Designing an antibody Fv against an HxlR-type helix-turn-helix protein

A proline, the first of an adjacent pair in an exposed loop, is the landmark of this site on an HTH hxlR-type domain-containing protein from Pseudomonadota. Arginine-rich helices and short strands lie alongside. All structures and binding effects here are predictions from modelled interfaces, not measurements.

Target: MDGLLRLISGPWTTFILWQMSQVEKIRFGELKRAVPGISSRVLTERLRKLEGAGLVHREYVPTVPPQVSYSLTKEGWMLRGVLEQMNDVAHKLGLNVPCHMSNSKDAA

Starting design: VH: QVQLQQSGPELVRPGVSVKISCKGSGYDFDDSLMHWVKQSHAKSLEWIGVFNTLEDKINYNQKFKGRATMTVDKSSSTAYMELARLTSEDSAIYYCARNLDYFDDDKDDYYWGQGTSVTVSS VL: DIVLTQSPASLAVSLGQRATISCRASESVIINGYNYLNWFQQKPGQPPKLLISAASNLESGVPARFIGSGSGTDFSLNIHPVEEDDTAMYFCQQGRKAPVTFGGGTKLEIK

Here is the predicted structure of the unmutated complex.
């Protein structure tokens, strides 16, 4: 419990994992757009931590500029049920708006 | 808006070094690739290398490795390229150029400095 | 190194006609569905300007009369209709493998 919470409880980290759980593989730019307000440096830092913990796999193609893609590992996919339960509770608590996509009109 | 401002023209003798600066503004300097490119009299373009400012990694064209040194000063948003042991064949226009440190088909920001003329004469 | 061969080296085109510039790579520049092939325009006394990325993606603010096409090793830049402002050098560039390389350039002149 404690070790997992230290990995996933930081700012942005749980939402990054939620976004990654919605697709098989995601490009860096696509993931950055799915987490509005995050900087490239913070996103990189969070993904490096998750990669080092074995929850995320980084595909790096050394082109110029590089192609960088991310996916959940088998271990990362074990969090899917936890993330889904968190989403279900958010709906029950009246926090049922997925982070900024479904209420863009209200954000204006 | 993205702007790259390079240092002024250089007139130097053979055998010395030159150091060209490139100051960036209007973008996150720490989240991009800074390229250096030589353009000779024949108008041909030759890549010297790239500095990845996010990862602090450098990739030199082997042709320039050992003569070219690329550095950055993140606090001033300035990139530098130093070329050693100059000959008359190094007389050219040198450009810095910036793009993103990852490929993204929605955004392809590739901006060039105004160029720095280097003349090597005896 | 990936060699980019541009042709023609120069061409003169009447106003309103079509200009076609080709770029051939010595090896494929595509990986994971992306062509690492850019087109740059360089007007006299100016630095290069990006026109087209990923072989066919038109850059913001570039007129739609510039059309990039091709994949893998064979690419073309079409300009139709050609306007006086198009007088420039045109370069293809690959980033599939370091070192980044450029084509030899094509000088476009308006008759």
């Amino acid at each position: 419990m404690d070790g997992l919470l230290r990995l996933i409880s930081g700012p942005w980290t749980t939402f990054i994992l939620w976004q990654m759980s919605q697709v098989e593989k995601i490009r860096f730019g696509e993931l950055k757009r799915a987490v509005p307000g995050i900087s490239s440096r913070v996103l990189t830092e969070r993904l490096r931590k998750l990669e080092g913990a074995g929850l995320v796999h980084r595909e790096y193609v050394p082109t110029v500029p590089p192609q960088v893609s991310y996916s959940l590992t088998k271990e990362g996919w074990m969090l899917r049920g936890v993330l889904e339960q968190m989403n279900d509770v958010a709906h029950k608590l009246g926090l049922n708006v997925p982070c900024h996509m479904s209420n863009s009109k209200d954000a204006a | 808006q993205v702007q790259l401002q390079q240092s002024g023209p250089e007139l130097v003798r053979p055998g010395v070094s030159v150091k060209i600066s490139c100051k960036g503004s209007g973008y996150d300097f720490d989240d991009s690739l800074m390229h250096w490119v030589k353009q000779s009299h024949a108008k041909s373009l030759e890549w010297i290398g790239v500095f990845n400012t996010l990862e602090d990694k450098i990739n030199y064209n082997q042709k320039f490795k050992g003569r070219a040194t690329m550095t950055v000063d993140k606090s001033s948003s300035t990139a530098y390229m130093e070329l050693a042991r100059l000959t008359s064949e190094d007389s050219a226009i040198y450009y810095c150029a910036r793009n993103l440190d990852y490929f993204d088909d929605d955004k392809d920001d590739y901006y060039w400095g105004q160029g720095t003329s280097v003349t090597v004469s005896s | 190194d990936i060699v980019l061969t541009q042709s023609p080296a120069s061409l003169a085109v009447s106003l309103g006609q079509r200009a076609t510039i080709s770029c051939r790579a010595s090896e494929s520049v595509i990986i994971n569905g992306y062509n690492y092939l850019n087109w740059f325009q360089q007007k006299p006394g100016q630095p290069p300007k990006l026109l087209i990325s990923a072989a066919s993606n038109l850059e913001s603010g570039v007129p739609a009369r510039f059309i990039g096409s091709g994949s893998g090793t064979d690419f073309s830049l079409n300009i139709h209709p050609v306007e006086e402002d198009d007088t420039a050098m045109y370069f293809c560039q690959q980033g599939r493998k370091a070192p980044v390389t450029f084509g030899g350039g094509t000088k476009l002149e308006i008759k």

Numbering runs sequentially along each chain. Binder residues are marked heavy-chain or light-chain, and each mutant is compared with the working design, the best so far.

1. What is the binding consequence of heavy-chain Glu55Ile + light-chain Asn32Arg? Predicted binding is unaltered. Isoleucine gives up a salt bridge to target Arg58, while arginine trades a hydrogen bond to target Gln67 for a salt bridge to target Glu59. Losses and gains may cancel, and neither edit is kept.

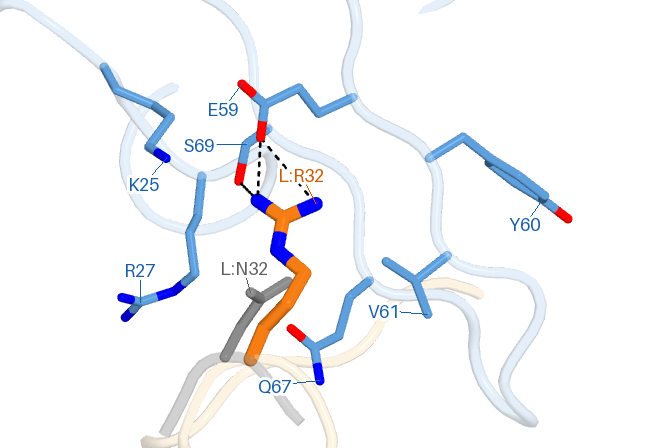
Light-chain Asn32Arg near target Glu59, Val61 and Gln67, with the old side chain gray, the new orange and the target blue. Throughout, dashed lines are the polar contacts of just the one model drawn; a bond that most other predictions lack is treated as absent in the text.

2. Does heavy-chain Asp30Arg + light-chain Asn32Pro weaken binding? Yes, in the model it does. Arginine brings positive charge near target Arg41, proline loses the hydrogen bond to target Gln67, and the pose shifts. Either edit could be responsible.

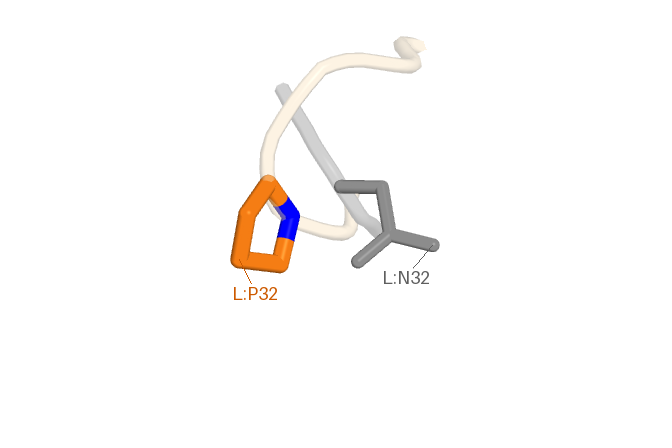
Light-chain Asn32Pro, with the old binder overlaid on the new pose and no target residue close enough to draw.

3. Is binding preserved, improved or reduced following light-chain Tyr34Arg? Preserved, by prediction. The CDR-L1 tyrosine rests against target Arg27, whereas arginine only grazes target Gln67. That ring contact seems dispensable, but the working design stays.

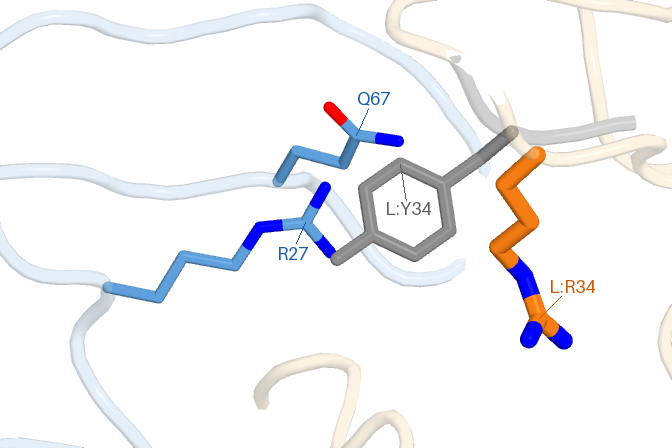
Light-chain Tyr34Arg with target Arg27 and Gln67.

4. Does heavy-chain Phe103Tyr weaken the interaction? No, the modelled interaction is essentially unaffected. This CDR-H3 position loses its packing against target Pro65 but retains a backbone hydrogen bond with target Pro66, which may matter more.

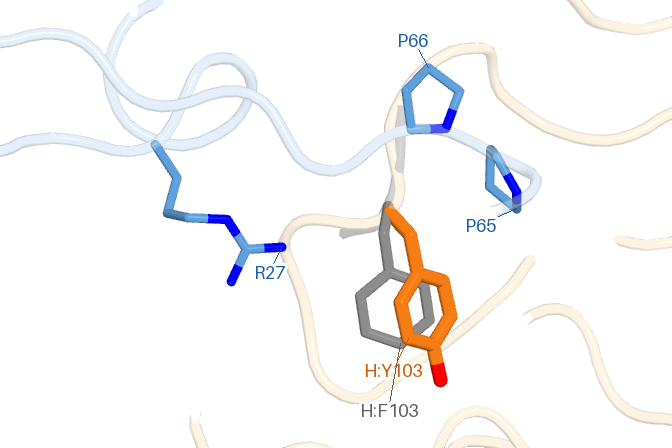
Heavy-chain Phe103Tyr with target Arg27, Pro65 and Pro66.

5. Can I order light-chain Tyr36Thr without worrying about losing binding? No, predicted binding drops sharply. Tyrosine hydrogen-bonds to target Thr63, Gln67 and the Pro65 backbone while lying against Val64 in the same stretch. With threonine, no reliable pose emerges, presumably because the short side chain cannot span that loop.

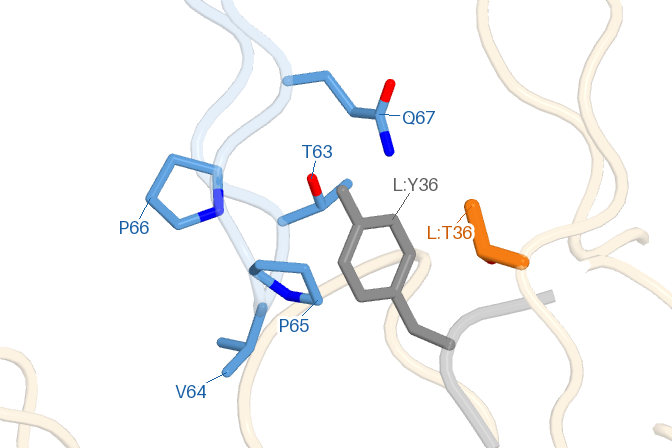
Light-chain Tyr36Thr with the target stretch from Thr63 to Gln67.

6. How would you describe the impact of heavy-chain Phe103Trp on binding? Negligible, the model suggests. Tryptophan keeps the contacts with target Pro65 and Pro66 and also reaches Gln67. The larger ring fits without apparent benefit, so phenylalanine stays.

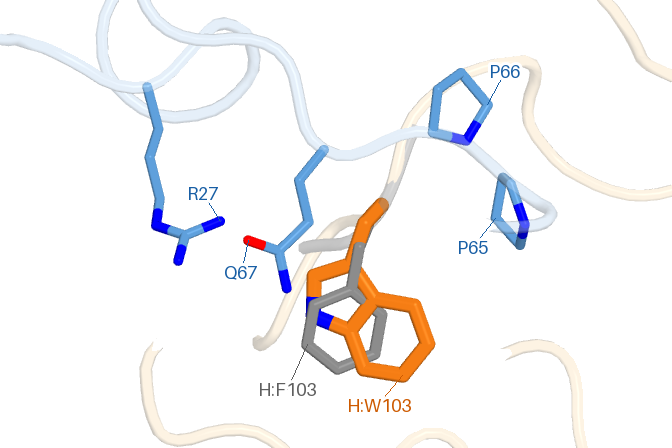
Heavy-chain Phe103Trp with target Pro65, Pro66 and Gln67.

7. What does heavy-chain Tyr102Arg mean for binding? Little computed change. Tyrosine covers target Phe28 and Gly29; arginine lies against Phe28 and Val68, with its charge near target Arg58. Its long aliphatic stem may stand in for the ring, but the edit is not kept.

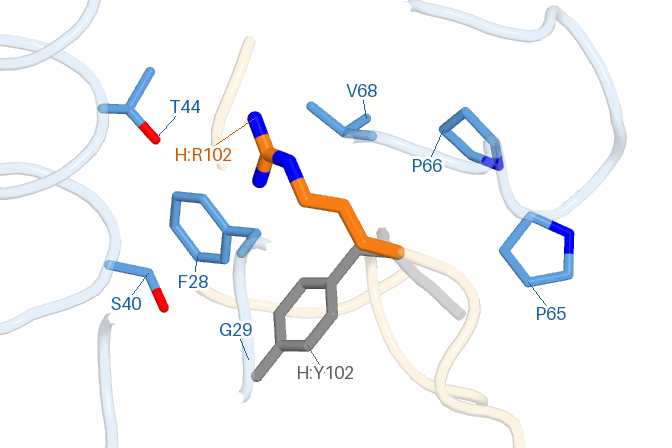
Heavy-chain Tyr102Arg with target Phe28, Gly29 and Val68.

8. Does heavy-chain Asp101His + light-chain Ile31Val weaken binding? No, the pair is predicted to strengthen it, and both edits enter the working design. Histidine, like aspartate, only brushes the target prolines, though it also approaches target Phe28 and Ser40. Valine retains isoleucine's contacts with target Val61 and Gln67 and adds Thr63. The credit cannot be divided.

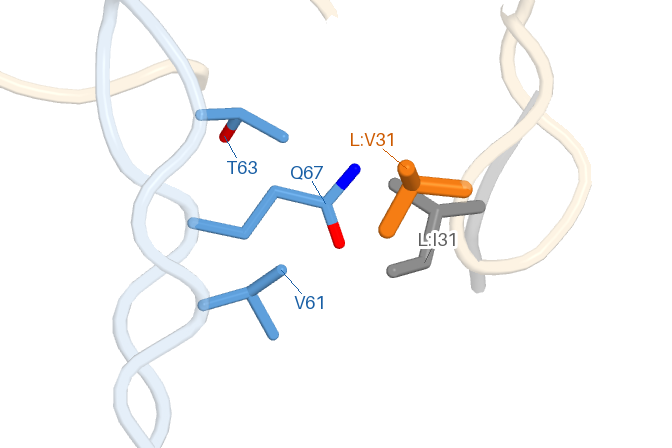
Light-chain Ile31Val with target Val61, Thr63 and Gln67.

9. Is binding preserved, improved or reduced after heavy-chain His101Val? Improved, according to the model, and valine is carried forward. It merely skims target Pro65 and Pro66, so contacts do not explain the gain. A small nonpolar side chain may suit these surroundings or help shape CDR-H3.

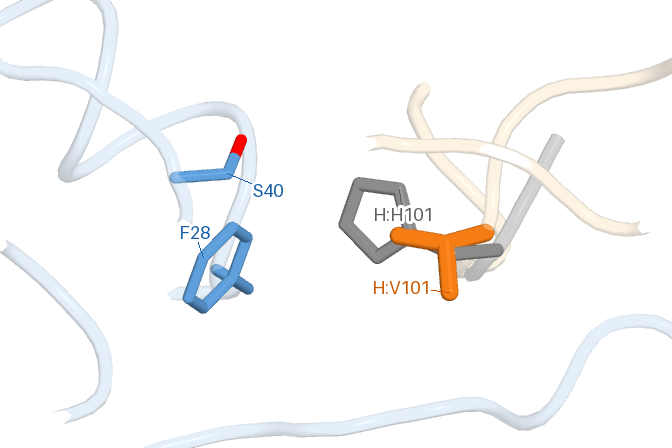
Heavy-chain His101Val with target Phe28 and Ser40.

10. Does heavy-chain Asp31Asn + heavy-chain Leu33Ile weaken the interaction? Yes, the computed interaction weakens. Neutral asparagine still bonds to target Ser40 but loses the salt bridge to Lys32, while isoleucine meets target Pro65 as leucine does. The missing charge is a plausible cause, though light-chain contacts also slip and neither edit is isolated.

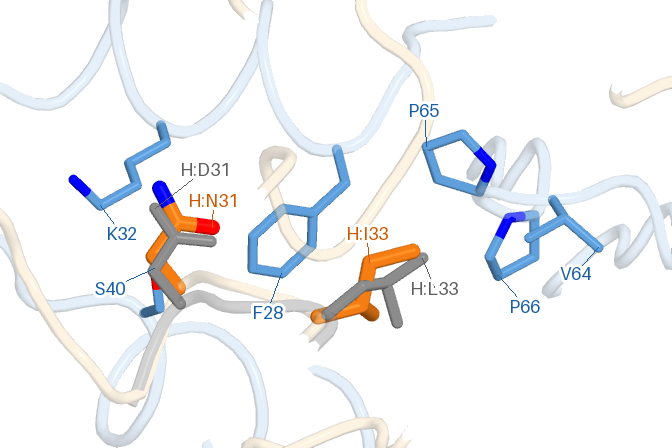
Heavy-chain Asp31Asn + heavy-chain Leu33Ile with target Lys32, Ser40 and Pro65.

11. Can I order heavy-chain Val101Asn without risking binding? No, binding is expected to drop. Both side chains hardly reach the target prolines, but neighbouring heavy-chain Tyr102 loses a hydrogen bond to target Arg58. Valine now outperforms both histidine and asparagine, suggesting an indirect preference for nonpolar character.

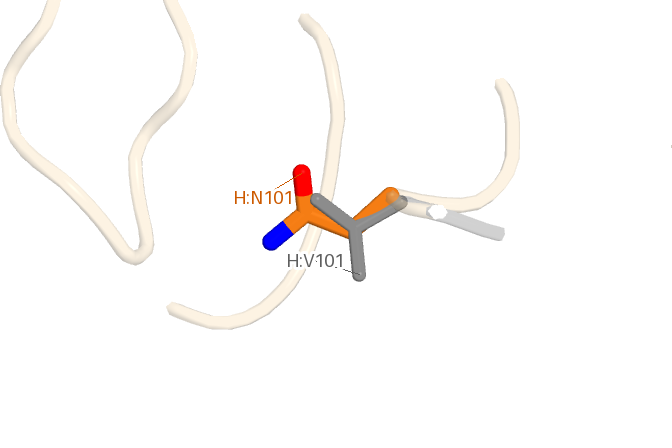
Heavy-chain Val101Asn, with no target residue close enough to draw.

12. How would you describe the impact of heavy-chain Asp104Tyr? Negative, as modelled. A salt bridge to target Arg33 gives way to packing against target Gly29 and Lys32. Heavy-chain Asp105 takes up that arginine, but heavy-chain Asp30 loses its pairing with target Arg41. An acid seems to suit this basic helix better than a ring.

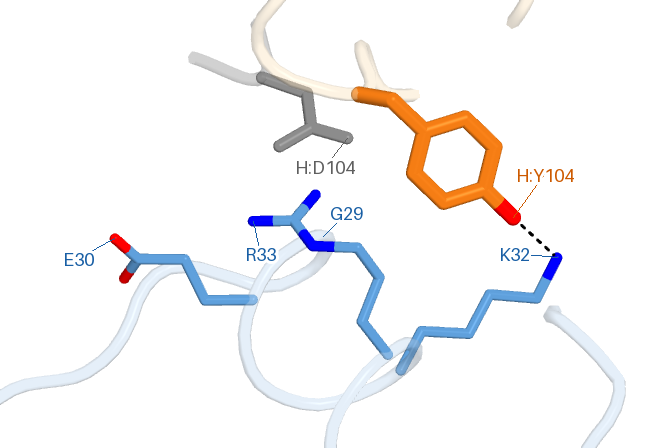
Heavy-chain Asp104Tyr with target Gly29, Lys32 and Arg33.

13. What is the consequence of light-chain Gly95Phe? Reduced predicted binding. This CDR-L3 position keeps its backbone hydrogen bond with target Val64 and gains packing there. However, the heavy chain loses its bonds to target Arg58, and light-chain Val31 its bond to target Gln67. The added bulk may nudge the interface out of register.

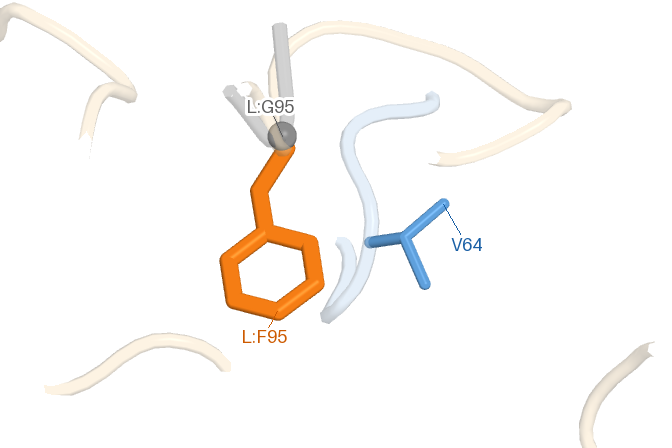
Light-chain Gly95Phe with target Val64.

14. Does heavy-chain Asp31Glu + heavy-chain Leu54Phe weaken binding? Yes, the model says so. Glutamate keeps the bonds to target Lys32 and Ser40 but no longer sits snugly against the serine. Phenylalanine extends leucine's contact from target Ser40 to Arg41 and Thr44. Two larger side chains may crowd this helix, though neither can be singled out.

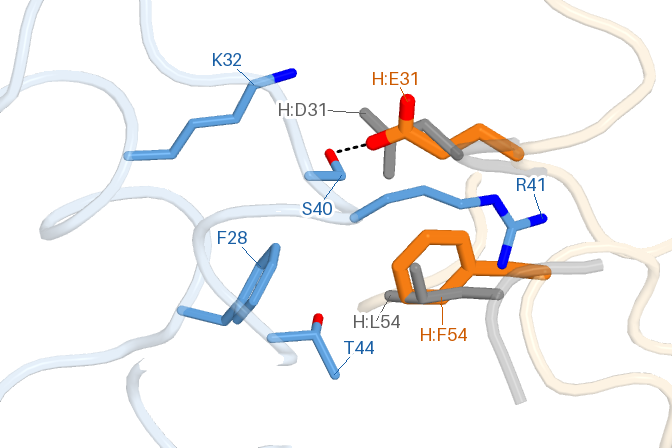
Heavy-chain Asp31Glu + heavy-chain Leu54Phe with target Lys32, Ser40, Arg41 and Thr44.

15. Is binding preserved, improved or reduced with heavy-chain Asp105Pro? Improved, by prediction, and proline joins the working design. Aspartate only grazes target Arg33, whereas proline rests against target Arg27, and heavy-chain Asp106 gains a salt bridge to target Arg33. Proline may stiffen CDR-H3 so that the neighbouring acid is better placed.

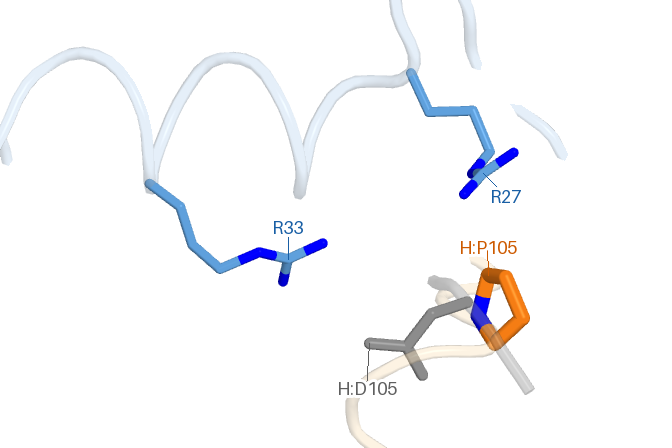
Heavy-chain Asp105Pro with target Arg27 and Arg33.

16. Does heavy-chain Phe103Gln weaken the interaction? No, it looks essentially unaffected in the model, and phenylalanine stays. Glutamine exchanges packing against target Pro65 and Gln67 for hydrogen bonds to target Arg27. Every substitution here retains the backbone bond with target Pro66, which may explain the tolerance.

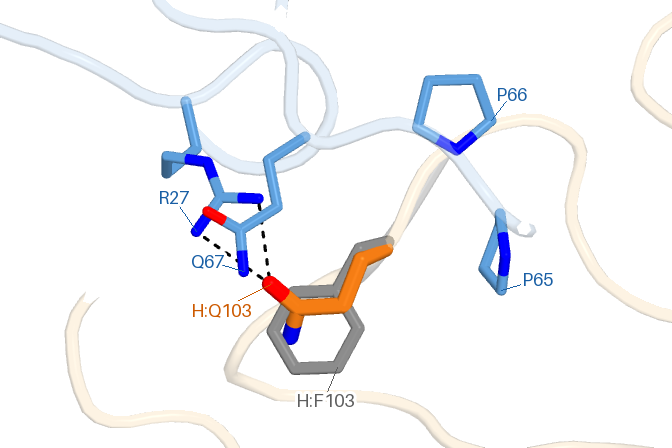
Heavy-chain Phe103Gln with target Arg27, Pro65, Pro66 and Gln67.

17. Can I order heavy-chain Asp31Ile + heavy-chain Asp106Asn without losing binding? No, predicted binding falls. Isoleucine forfeits the bonds to target Lys32 and Ser40, and asparagine loses salt bridges to target Arg27 and Arg33. Removing two acids from this basic face probably accounts for it, in unknown shares.

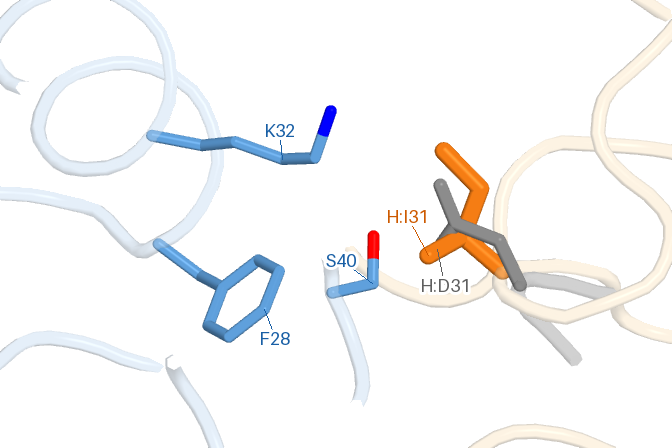
Heavy-chain Asp31Ile with target Phe28, Lys32 and Ser40.

The best design is mutant 15, which differs from the start by heavy-chain Asp101Val + heavy-chain Asp105Pro + light-chain Ile31Val. It is predicted to bind far better than the start, with a confidently modelled interface.

Final design: VH: QVQLQQSGPELVRPGVSVKISCKGSGYDFDDSLMHWVKQSHAKSLEWIGVFNTLEDKINYNQKFKGRATMTVDKSSSTAYMELARLTSEDSAIYYCARNLVYFDPDKDDYYWGQGTSVTVSS VL: DIVLTQSPASLAVSLGQRATISCRASESVIVNGYNYLNWFQQKPGQPPKLLISAASNLESGVPARFIGSGSGTDFSLNIHPVEEDDTAMYFCQQGRKAPVTFGGGTKLEIK

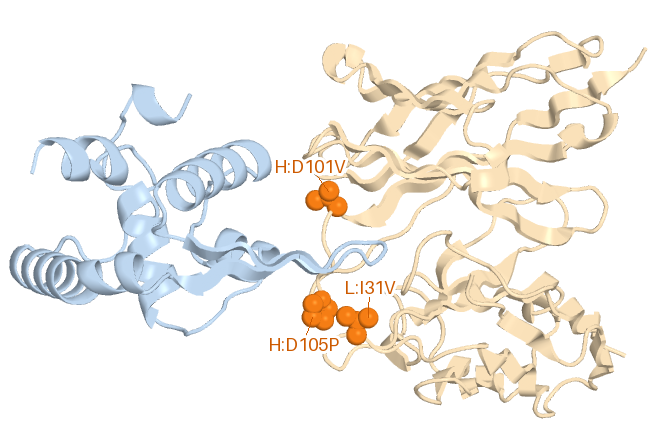
The final complex, with the target pale blue, the binder pale orange and side chains that differ from the start as orange spheres.

What does this target want from a binder? The predictions favor a close grip on the target stretch from Thr63 to Gln67: tyrosine at light-chain 36, glycine at light-chain 95, and a backbone hydrogen bond from heavy-chain 103, where the side chain can vary. Valine at light-chain 31 fits too, though it is never tested alone.

On the basic helices, they favor aspartate at heavy-chain 104 and, on evidence from paired edits only, at heavy-chain 30, 31 and 106, facing target Arg33, Arg41 and Lys32. Within CDR-H3, they favor valine at heavy-chain 101 and proline at heavy-chain 105, so not every acid is worth keeping. The changes they argue against are shortening light-chain Tyr36, adding bulk at light-chain 95, replacing heavy-chain Val101 with a polar residue, and stripping acids from the basic helices' salt bridges.